Student: How can a helical protein cover a surface where greasy side chains lie among acids and arginines, given that burying an unpaired charge is costly? That is the problem on this RNA polymerase sigma factor from Nevskiaceae.

The target is: MVSLIPFPGRAAAAGRFERLLRPQLSGMYRLAYHLTGSRDDAEDLVQEVCTRLYPRLEELEKIEVLGPWLARVVYNQFVDQRRRRDNSPVECVGELPEQASELPGPEELTDSQLQQEHILQALFRLSDEHRALIAWHDIEGYTLEELAGREGLAIGTLKSRLHRARAHLRKLLGEPFSPAIRVRETGD

The starting 86-residue minibinder is: MSEEGRKFVRKFFKRFEKELKKEKPSKEEFLKKLKAARKEFKKQYRKMKKESDDDDDDDDESEEELEELVELLVALAPLLFDLLNQ

This is the structural model for those sequences.
């Protein structure tokens, strides 16, 4: 059986794909960065998503609110890559994130950079799900209605999970690091 | 487009990105360099396929996939430039 692949408008398809995805790149990257903890890994994750989505351009053009949809695609790809690498279910662990290599090699950090580092470390002690919820809602500004969409989750369930995610983060940040960033065990 | 083809594109871009970080070209220079790199991209793909098969003189499926991968390269290039400048 010969598969039909339409060929018209190769340059047009590439241009349409770029125009569709360009406004979303910053959000995709920020989510990927908060998931992976590494600029290189975040770039790789976004690149992989774009590579996989290019053949689905016509489907993408029909999506009314593309940002939240892409955020889910990025998360799902991240989880998928974690499973393949670990050959096991994703676990919530309080251990050092594998992507902590984005922490500066230079020994010198300003007070503002130390605060950012402590916040990032606390985020990476959360479960993948809790970290994603905070990144989606609190960092990227998606509403719970947008997040509830395709998964069929009740908004109440997302409110509950977000509340627990925030509580875990607050507990981790409450550690007495000077200035005020605290790092504690992640919620499992 | 095959999973192996997508991996080939990602590896090519990754090497190209490393050169970019050293030279820090403008977007126009980046796209010009990538356009010039298309010949090397095709050469590396054909070499990869030759290693998996000794006779490469008219594999229509292989050449059709190469065209798809070149199209993907063109589509991704401006996005990847913007991504690298996040």
């Amino acid at each position: 059986m010969v598969s039909l692949i339409p060929f018209p408008g190769r340059a047009a398809a590439a241009g349409r794909f770029e125009r569709l995805l360009r406004p979303q790149l910053s959000g995709m990257y920020r989510l990927a960065y908060h998931l992976t903890g590494s600029r290189d890994d975040a770039e790789d994750l976004v690149q992989e998503v774009c590579t996989r989505l290019y053949p689905r351009l016509e489907e993408l053009e029909k999506i009314e609110v593309l940002g939240p949809w892409l955020a889910r695609v990025v998360y799902n790809q991240f989880v998928d890559q974690r499973r393949r690498r670990d050959n096991s279910p994703v676990e919530c662990v309080g251990e050092l994130p594998e992507q902590a290599s984005e922490l500066p090699g230079p020994e010198e950090l300003t007070d503002s950079q130390l605060q950012q580092e402590h916040i990032l470390q606390a985020l990476f002690r959360l479960s993948d799900e809790h970290r994603a919820l905070i990144a989606w809602h609190d960092i990227e500004g998606y509403t719970l209605e947008e997040l509830a969409g395709r998964e069929g989750l009740a908004i109440g369930t997302l409110k509950s999970r977000l509340h627990r995610a925030r509580a875990h983060l607050r507990k981790l940040l409450g550690e007495p690091f000077s200035p005020a960033i605290r790092v504690r065990e992640t919620g499992d | 487009m095959s999973e192996e083809g997508r991996k080939f594109v990602r590896k090519f871009f990754k090497r190209f990105e490393k050169e970019l970080k050293k030279e820090k070209p403008s977007k126009e220079e980046f796209l010009k360099k990538l356009k010039a790199a298309r010949k090397e991209f095709k050469k590396q793909y054909r070499k990869m396929k030759k290693e998996s098969d000794d006779d490469d003189d008219d594999d229509d499926e292989s050449e059709e996939e190469l065209e798809e991968l070149v199209e993907l390269l063109v589509a991704l290039a401006p996005l990847l430039f913007d991504l690298l400048n996040q």

Tutor: Binder helices 1 and 3 face that surface. Nothing here comes from an assay: structures and binding effects are all computed predictions. I'll call the best so far the working design, and label target residues as such; all others are the binder's.

Student: Does Glu19→Arg/Lys47→Arg/Leu80→Phe bind less or more avidly than the start?

Tutor: More avidly, by prediction, so it becomes the working design. On helix 3, Leu80 meets target Gln47, while the larger Phe80 also reaches target Cys50. Positions 19 and 47 make no lasting target contact before or after. The ring may fill the space better, but its contribution isn't isolated.

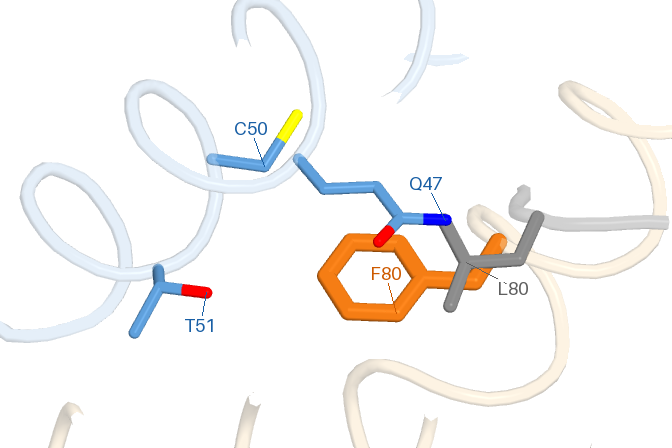
Leu80→Phe near target Gln47, Cys50 and Thr51, with the old side chain gray, the new orange and target residues blue. Throughout, dashed lines are the polar contacts of just the one model drawn; the text counts only contacts that most of the models share.

Student: Does Leu79→Val/Phe80→Met improve binding over that working design?

Tutor: No, predicted binding declines sharply, and no reliable pose emerges. Leu79 on helix 3 normally nestles among target Phe17, Glu18, Leu21, Arg22 and Leu25. Shortening it while removing the neighboring ring probably weakens the nonpolar core.

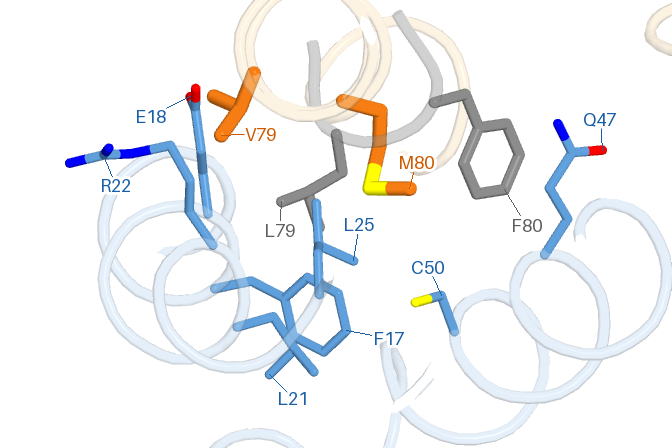
Leu79→Val/Phe80→Met overlaid on the earlier pose, near target Phe17, Leu21, Leu25 and Cys50.

Student: Is complex formation favored by Glu17→Pro/Glu71→Lys?

Tutor: It is disfavored in the model. Glu71 on helix 3 pairs with target Arg10, and lysine loses that salt bridge. Pro17 removes an acid near target Glu43, but may distort helix 1. Either could be responsible.

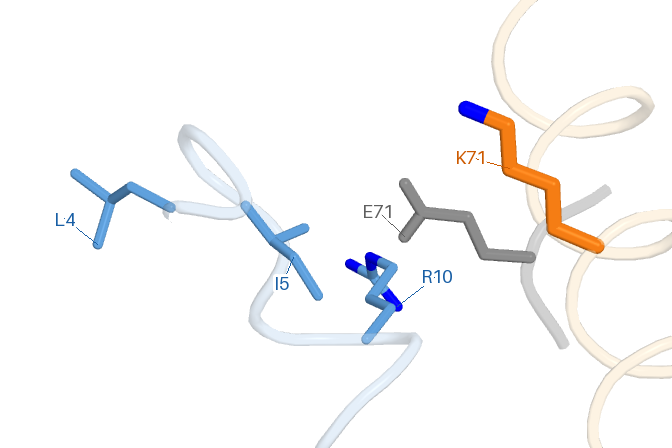
Glu71→Lys near target Leu4, Ile5 and Arg10.

Student: Is Arg10→Lys/Glu71→Trp the better binder?

Tutor: No, it is predicted much worse. Arg10 on helix 1 bridges to target Asp44 and Glu48; lysine keeps only Glu48. Trp71 lies against target Arg10 and Ala11 but cannot form a salt bridge. The pose shifts too, so blame is hard to assign.

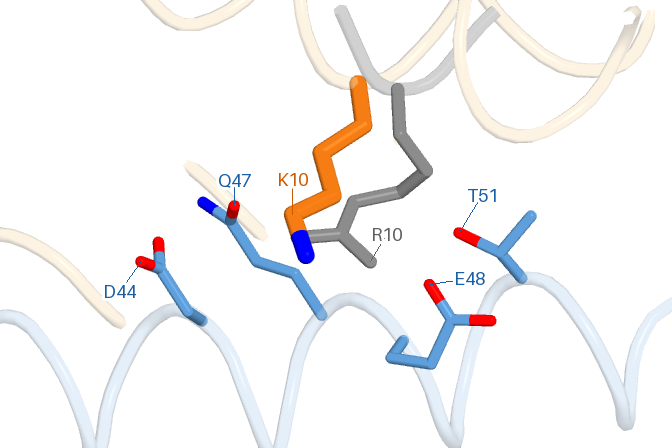
Arg10→Lys near target Asp44, Gln47, Glu48 and Thr51.

Student: Would Arg6→His/Phe80→Leu outcompete the working design?

Tutor: No, it is expected to lose heavily. On helix 1, His6 retains arginine's contact with target Thr51 and avoids its like-charge approach to target Arg52. Leu80, however, only grazes target Gln47 and misses Cys50. That suggests the ring matters, though histidine may contribute.

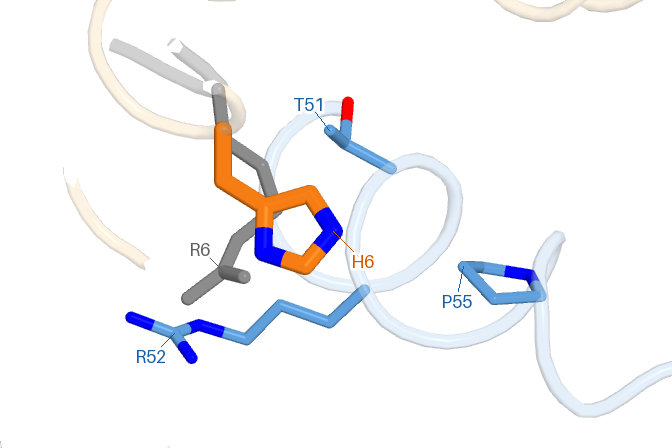
Arg6→His near target Thr51, Arg52 and Pro55.

Student: Does Val9→Phe bind less or more avidly?

Tutor: Far less avidly, the model says. Val9 on helix 1 has no steady target partner, and phenylalanine just brushes target Thr51. The pose moves and binder Arg10 loses its bonds to target Asp44, so the bulk may disturb this particular arrangement.

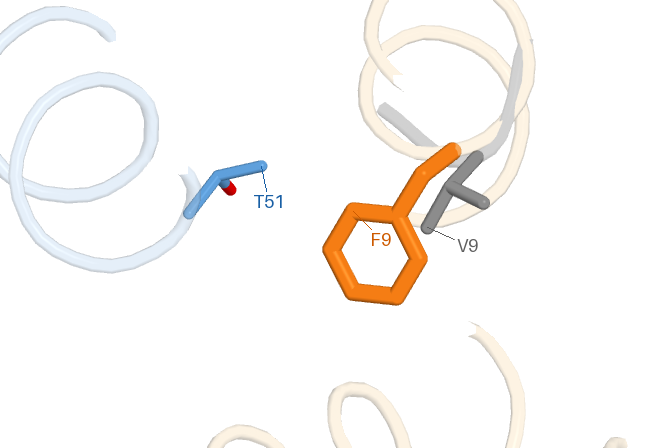
Val9→Phe near target Thr51.

Student: Does Arg38→Ala/Asp82→Glu improve binding?

Tutor: No, computed binding falls steeply, with no trustworthy pose. Beforehand, Arg38 on helix 2 scarcely reaches target Leu4, and Asp82 on helix 3 sits near target Glu18, another acid. Those contacts don't explain the loss.

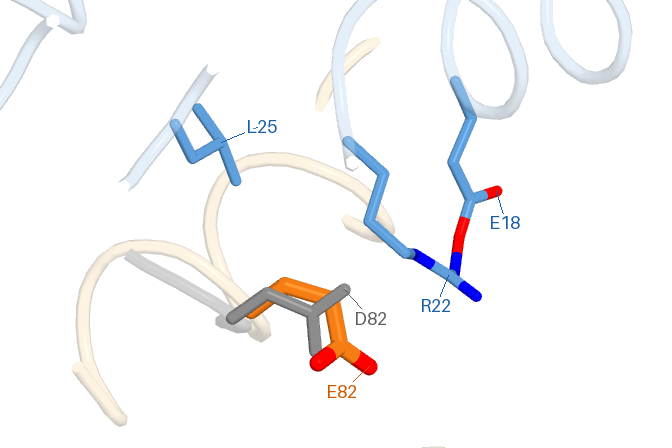
Asp82→Glu near target Glu18, Arg22 and Leu25.

Student: Is complex formation favored by Leu76→Lys/Phe80→Arg?

Tutor: It is predicted to be strongly disfavored, and the binder finds no convincing placement. Leu76 on helix 3 normally covers target Phe17, Thr51 and Tyr54. Putting charges there and at position 80 probably costs too much in shed water.

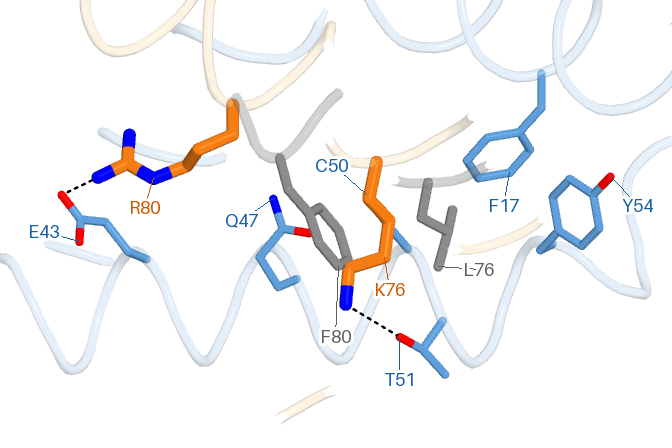
Leu76→Lys/Phe80→Arg near target Phe17, Gln47, Cys50 and Tyr54.

Student: Is Arg10→Leu/Arg38→Lys the better binder?

Tutor: No, it is predicted worse. Leu10 gives up arginine's salt bridges and rests against target Gln47, Glu48 and Thr51, while Lys38 loses the faint touch on target Leu4. The pose shifts and Glu71 separates from target Arg10. Neither mutation can be singled out.

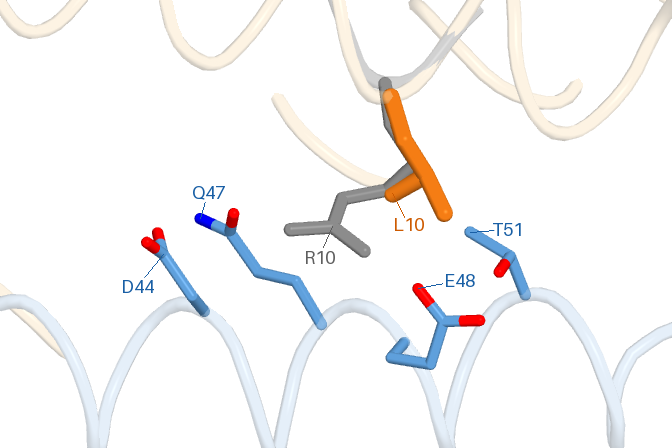
Arg10→Leu near target Asp44, Gln47, Glu48 and Thr51.

Student: Would Ser2→Thr outcompete the working design?

Tutor: Plausibly not; they look evenly matched in the model. Neither side chain at this N-terminal loop position holds onto the target, and Ser2 stays.

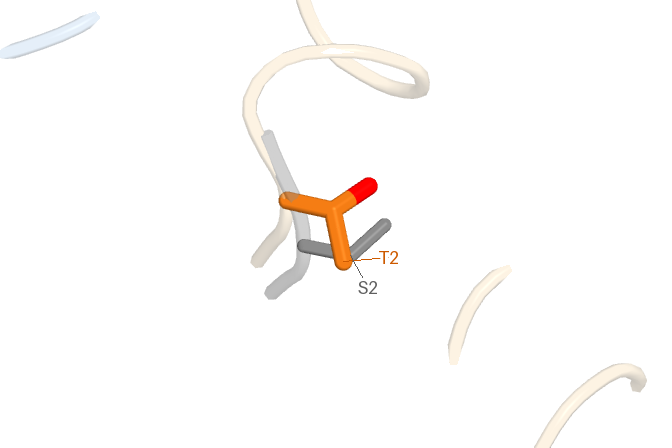
Ser2→Thr, with no target residue close enough to draw.

Student: Does Pro78→Asn/Asp82→Glu bind less or more avidly?

Tutor: More avidly, as predicted, and this mutant becomes the working design. On helix 3, Asn78 keeps proline's packing against target Glu18 and adds a hydrogen bond. In a shifted pose, the longer Glu82 pairs with target Arg22, where aspartate sat near target Glu18. Both look suitable, but the credit is shared. Glu82 also appeared in the Ala38 mutant, so it guarantees nothing.

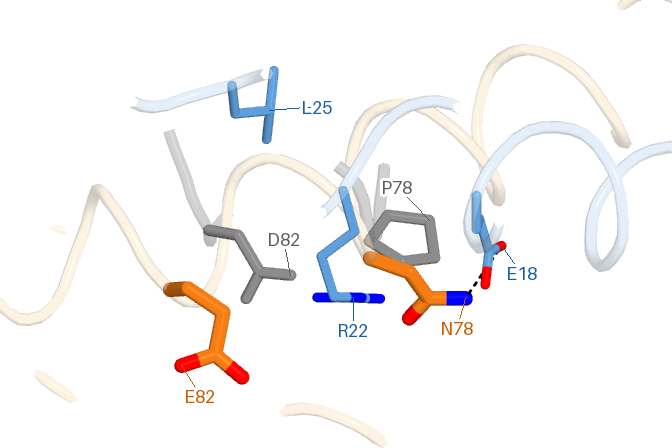
Pro78→Asn/Asp82→Glu near target Glu18, Arg22 and Leu25.

Student: Does Phe13→Tyr/Phe80→Tyr improve on that?

Tutor: No, predicted binding drops greatly. Position 13 on helix 1 touches target Gln47 either way. Phe80 by now contacts target Leu25, Val46, Gln47 and Cys50, but tyrosine leaves them for target Glu43. Its hydroxyl may be unwelcome in that largely nonpolar hollow, although Tyr13 could also hurt.

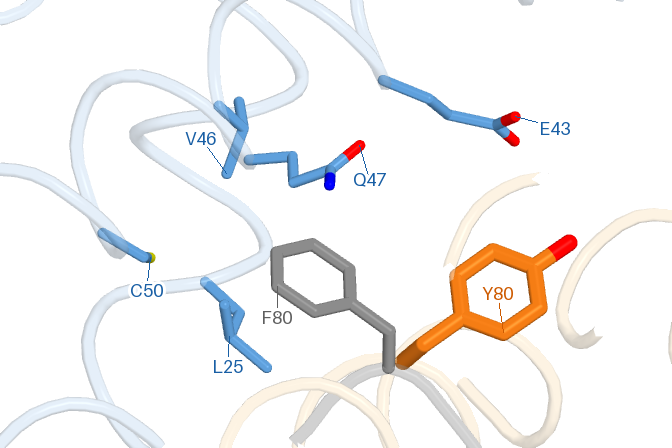
Phe80→Tyr near target Leu25, Glu43, Val46, Gln47 and Cys50.

Student: Is complex formation favored by Lys22→Glu?

Tutor: It is essentially unaffected in the model. This helix 1 position has no stable target contact with either charge, and Lys22 remains.

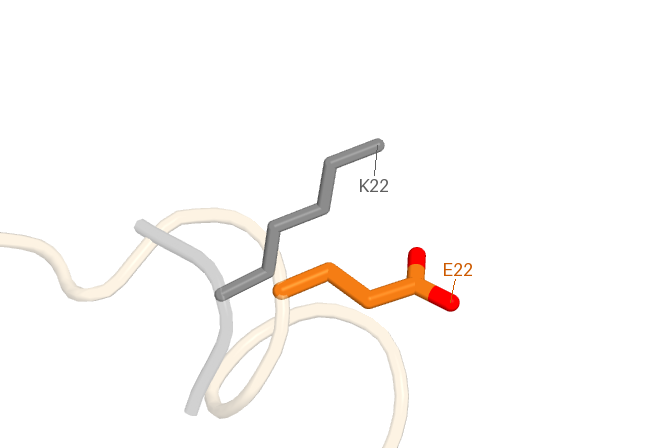
Lys22→Glu, with no target residue within drawing range.

Student: Is Glu71→Ala/Leu79→His the better binder?

Tutor: No, it is predicted far worse, without a dependable pose. Alanine removes the side chain that touches target Arg10 and hydrogen-bonds to the backbone of target Ala11. Histidine puts a polar ring in leucine's greasy seat. Both are plausible costs.

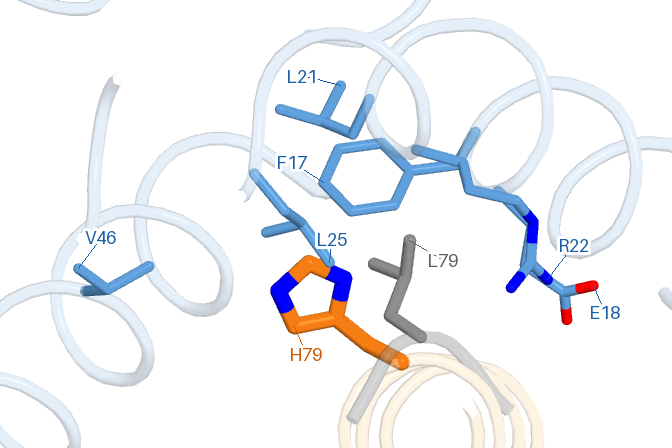
Leu79→His overlaid on the earlier pose, near target Phe17, Leu21, Arg22 and Leu25.

Student: Would Arg10→Leu alone outcompete the working design?

Tutor: Yes, the prediction says it would, and it is carried forward. Arginine's polar bonds to target Asp44, Gln47 and Glu48 give way to leucine packing on target Gln47, Glu48 and Thr51. Arg6 now bridges to target Glu48 and hydrogen-bonds to target Thr51, while Glu3 pairs with target Arg52. These neighbors may compensate for the lost charge. The earlier Leu10 mutant carried Lys38 and lacked Asn78 and Glu82, so context seems to matter.

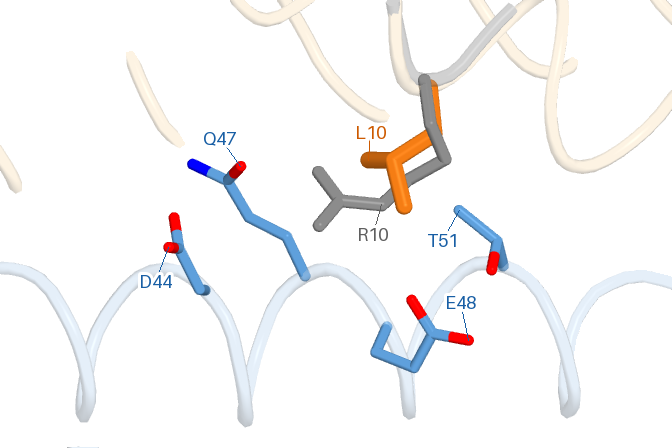
Arg10→Leu beside target Asp44, Gln47, Glu48 and Thr51.

Student: Does Val9→Phe/Lys14→Arg/Glu71→Gln bind less or more avidly?

Tutor: About equally, by computation, so it isn't adopted. Phe9 gains packing on target Thr51, Arg14 on helix 1 preserves lysine's bridge to target Asp44, and Gln71 touches target Ala11 as well as Arg10. But Leu79 loses target Phe17 and Leu25, perhaps cancelling the gains. Phe9 is tolerated in this company, unlike before.

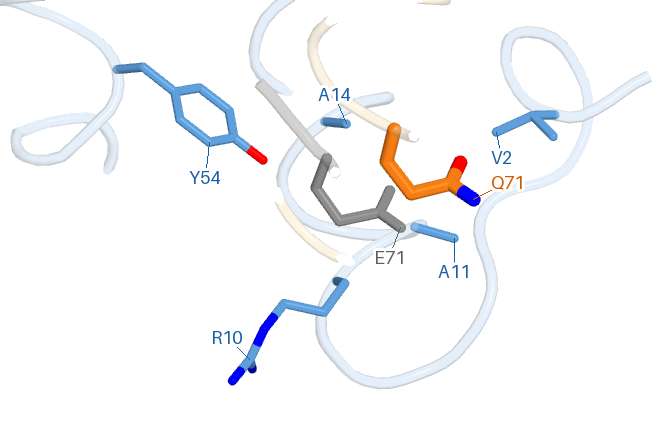
Glu71→Gln near target Arg10, Ala11, Ala14 and Tyr54.

Student: Does Phe13→Leu/Lys14→Arg/Asp53→Gly improve binding?

Tutor: No, predicted binding is on a par. Leu13 still meets target Gln47, Arg14 bridges to target Glu48 as well as Asp44, and loop position 53 stays clear of the target. Asn78 loses its hydrogen bond, which may offset the added bridge.

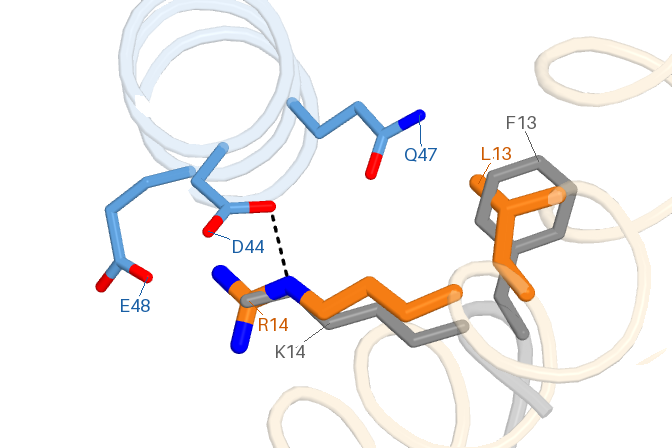
Lys14→Arg/Phe13→Leu near target Asp44, Gln47 and Glu48.

Student: Which design is best overall?

Tutor: The one carrying Arg10→Leu/Glu19→Arg/Lys47→Arg/Pro78→Asn/Leu80→Phe/Asp82→Glu. It is predicted to bind far better than the start, with a confidently modelled interface.

Its sequence is: MSEEGRKFVLKFFKRFEKRLKKEKPSKEEFLKKLKAARKEFKKQYRRMKKESDDDDDDDDESEEELEELVELLVALANLFFELLNQ

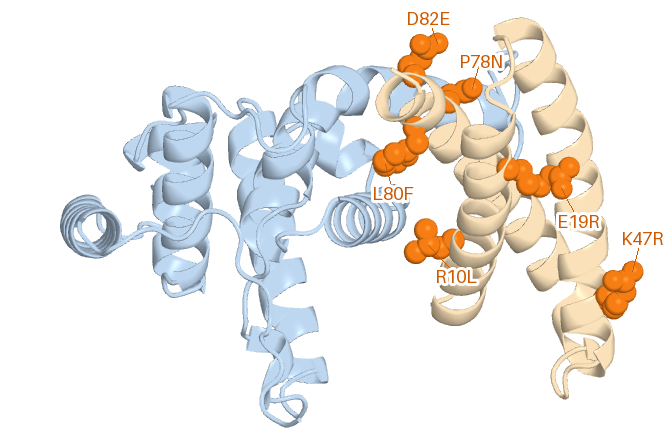
The final complex, with the target pale blue, the binder pale orange and side chains differing from the start as orange spheres.

Student: What does this target want from a binder?

Tutor: The predictions favor a nonpolar face on helix 3: Leu76 against target Thr51, Leu79 against target Phe17, Leu21 and Leu25, and Phe80 against target Val46 and Gln47. At its edge they favor Asn78, bonding to target Glu18, together with Glu82. Along helix 1 they favor Leu10 in that setting, with Glu3, Arg6 and a basic residue at 14 pairing with target Arg52, Glu48 and Asp44 respectively.

They argue against shrinking positions 79 and 80, or putting polar or charged groups at 76, 79 or 80, although those mutations all came in pairs. Bulk at 9 is risky, and the changes at 2 and 22, away from the interface, offer no predicted gain.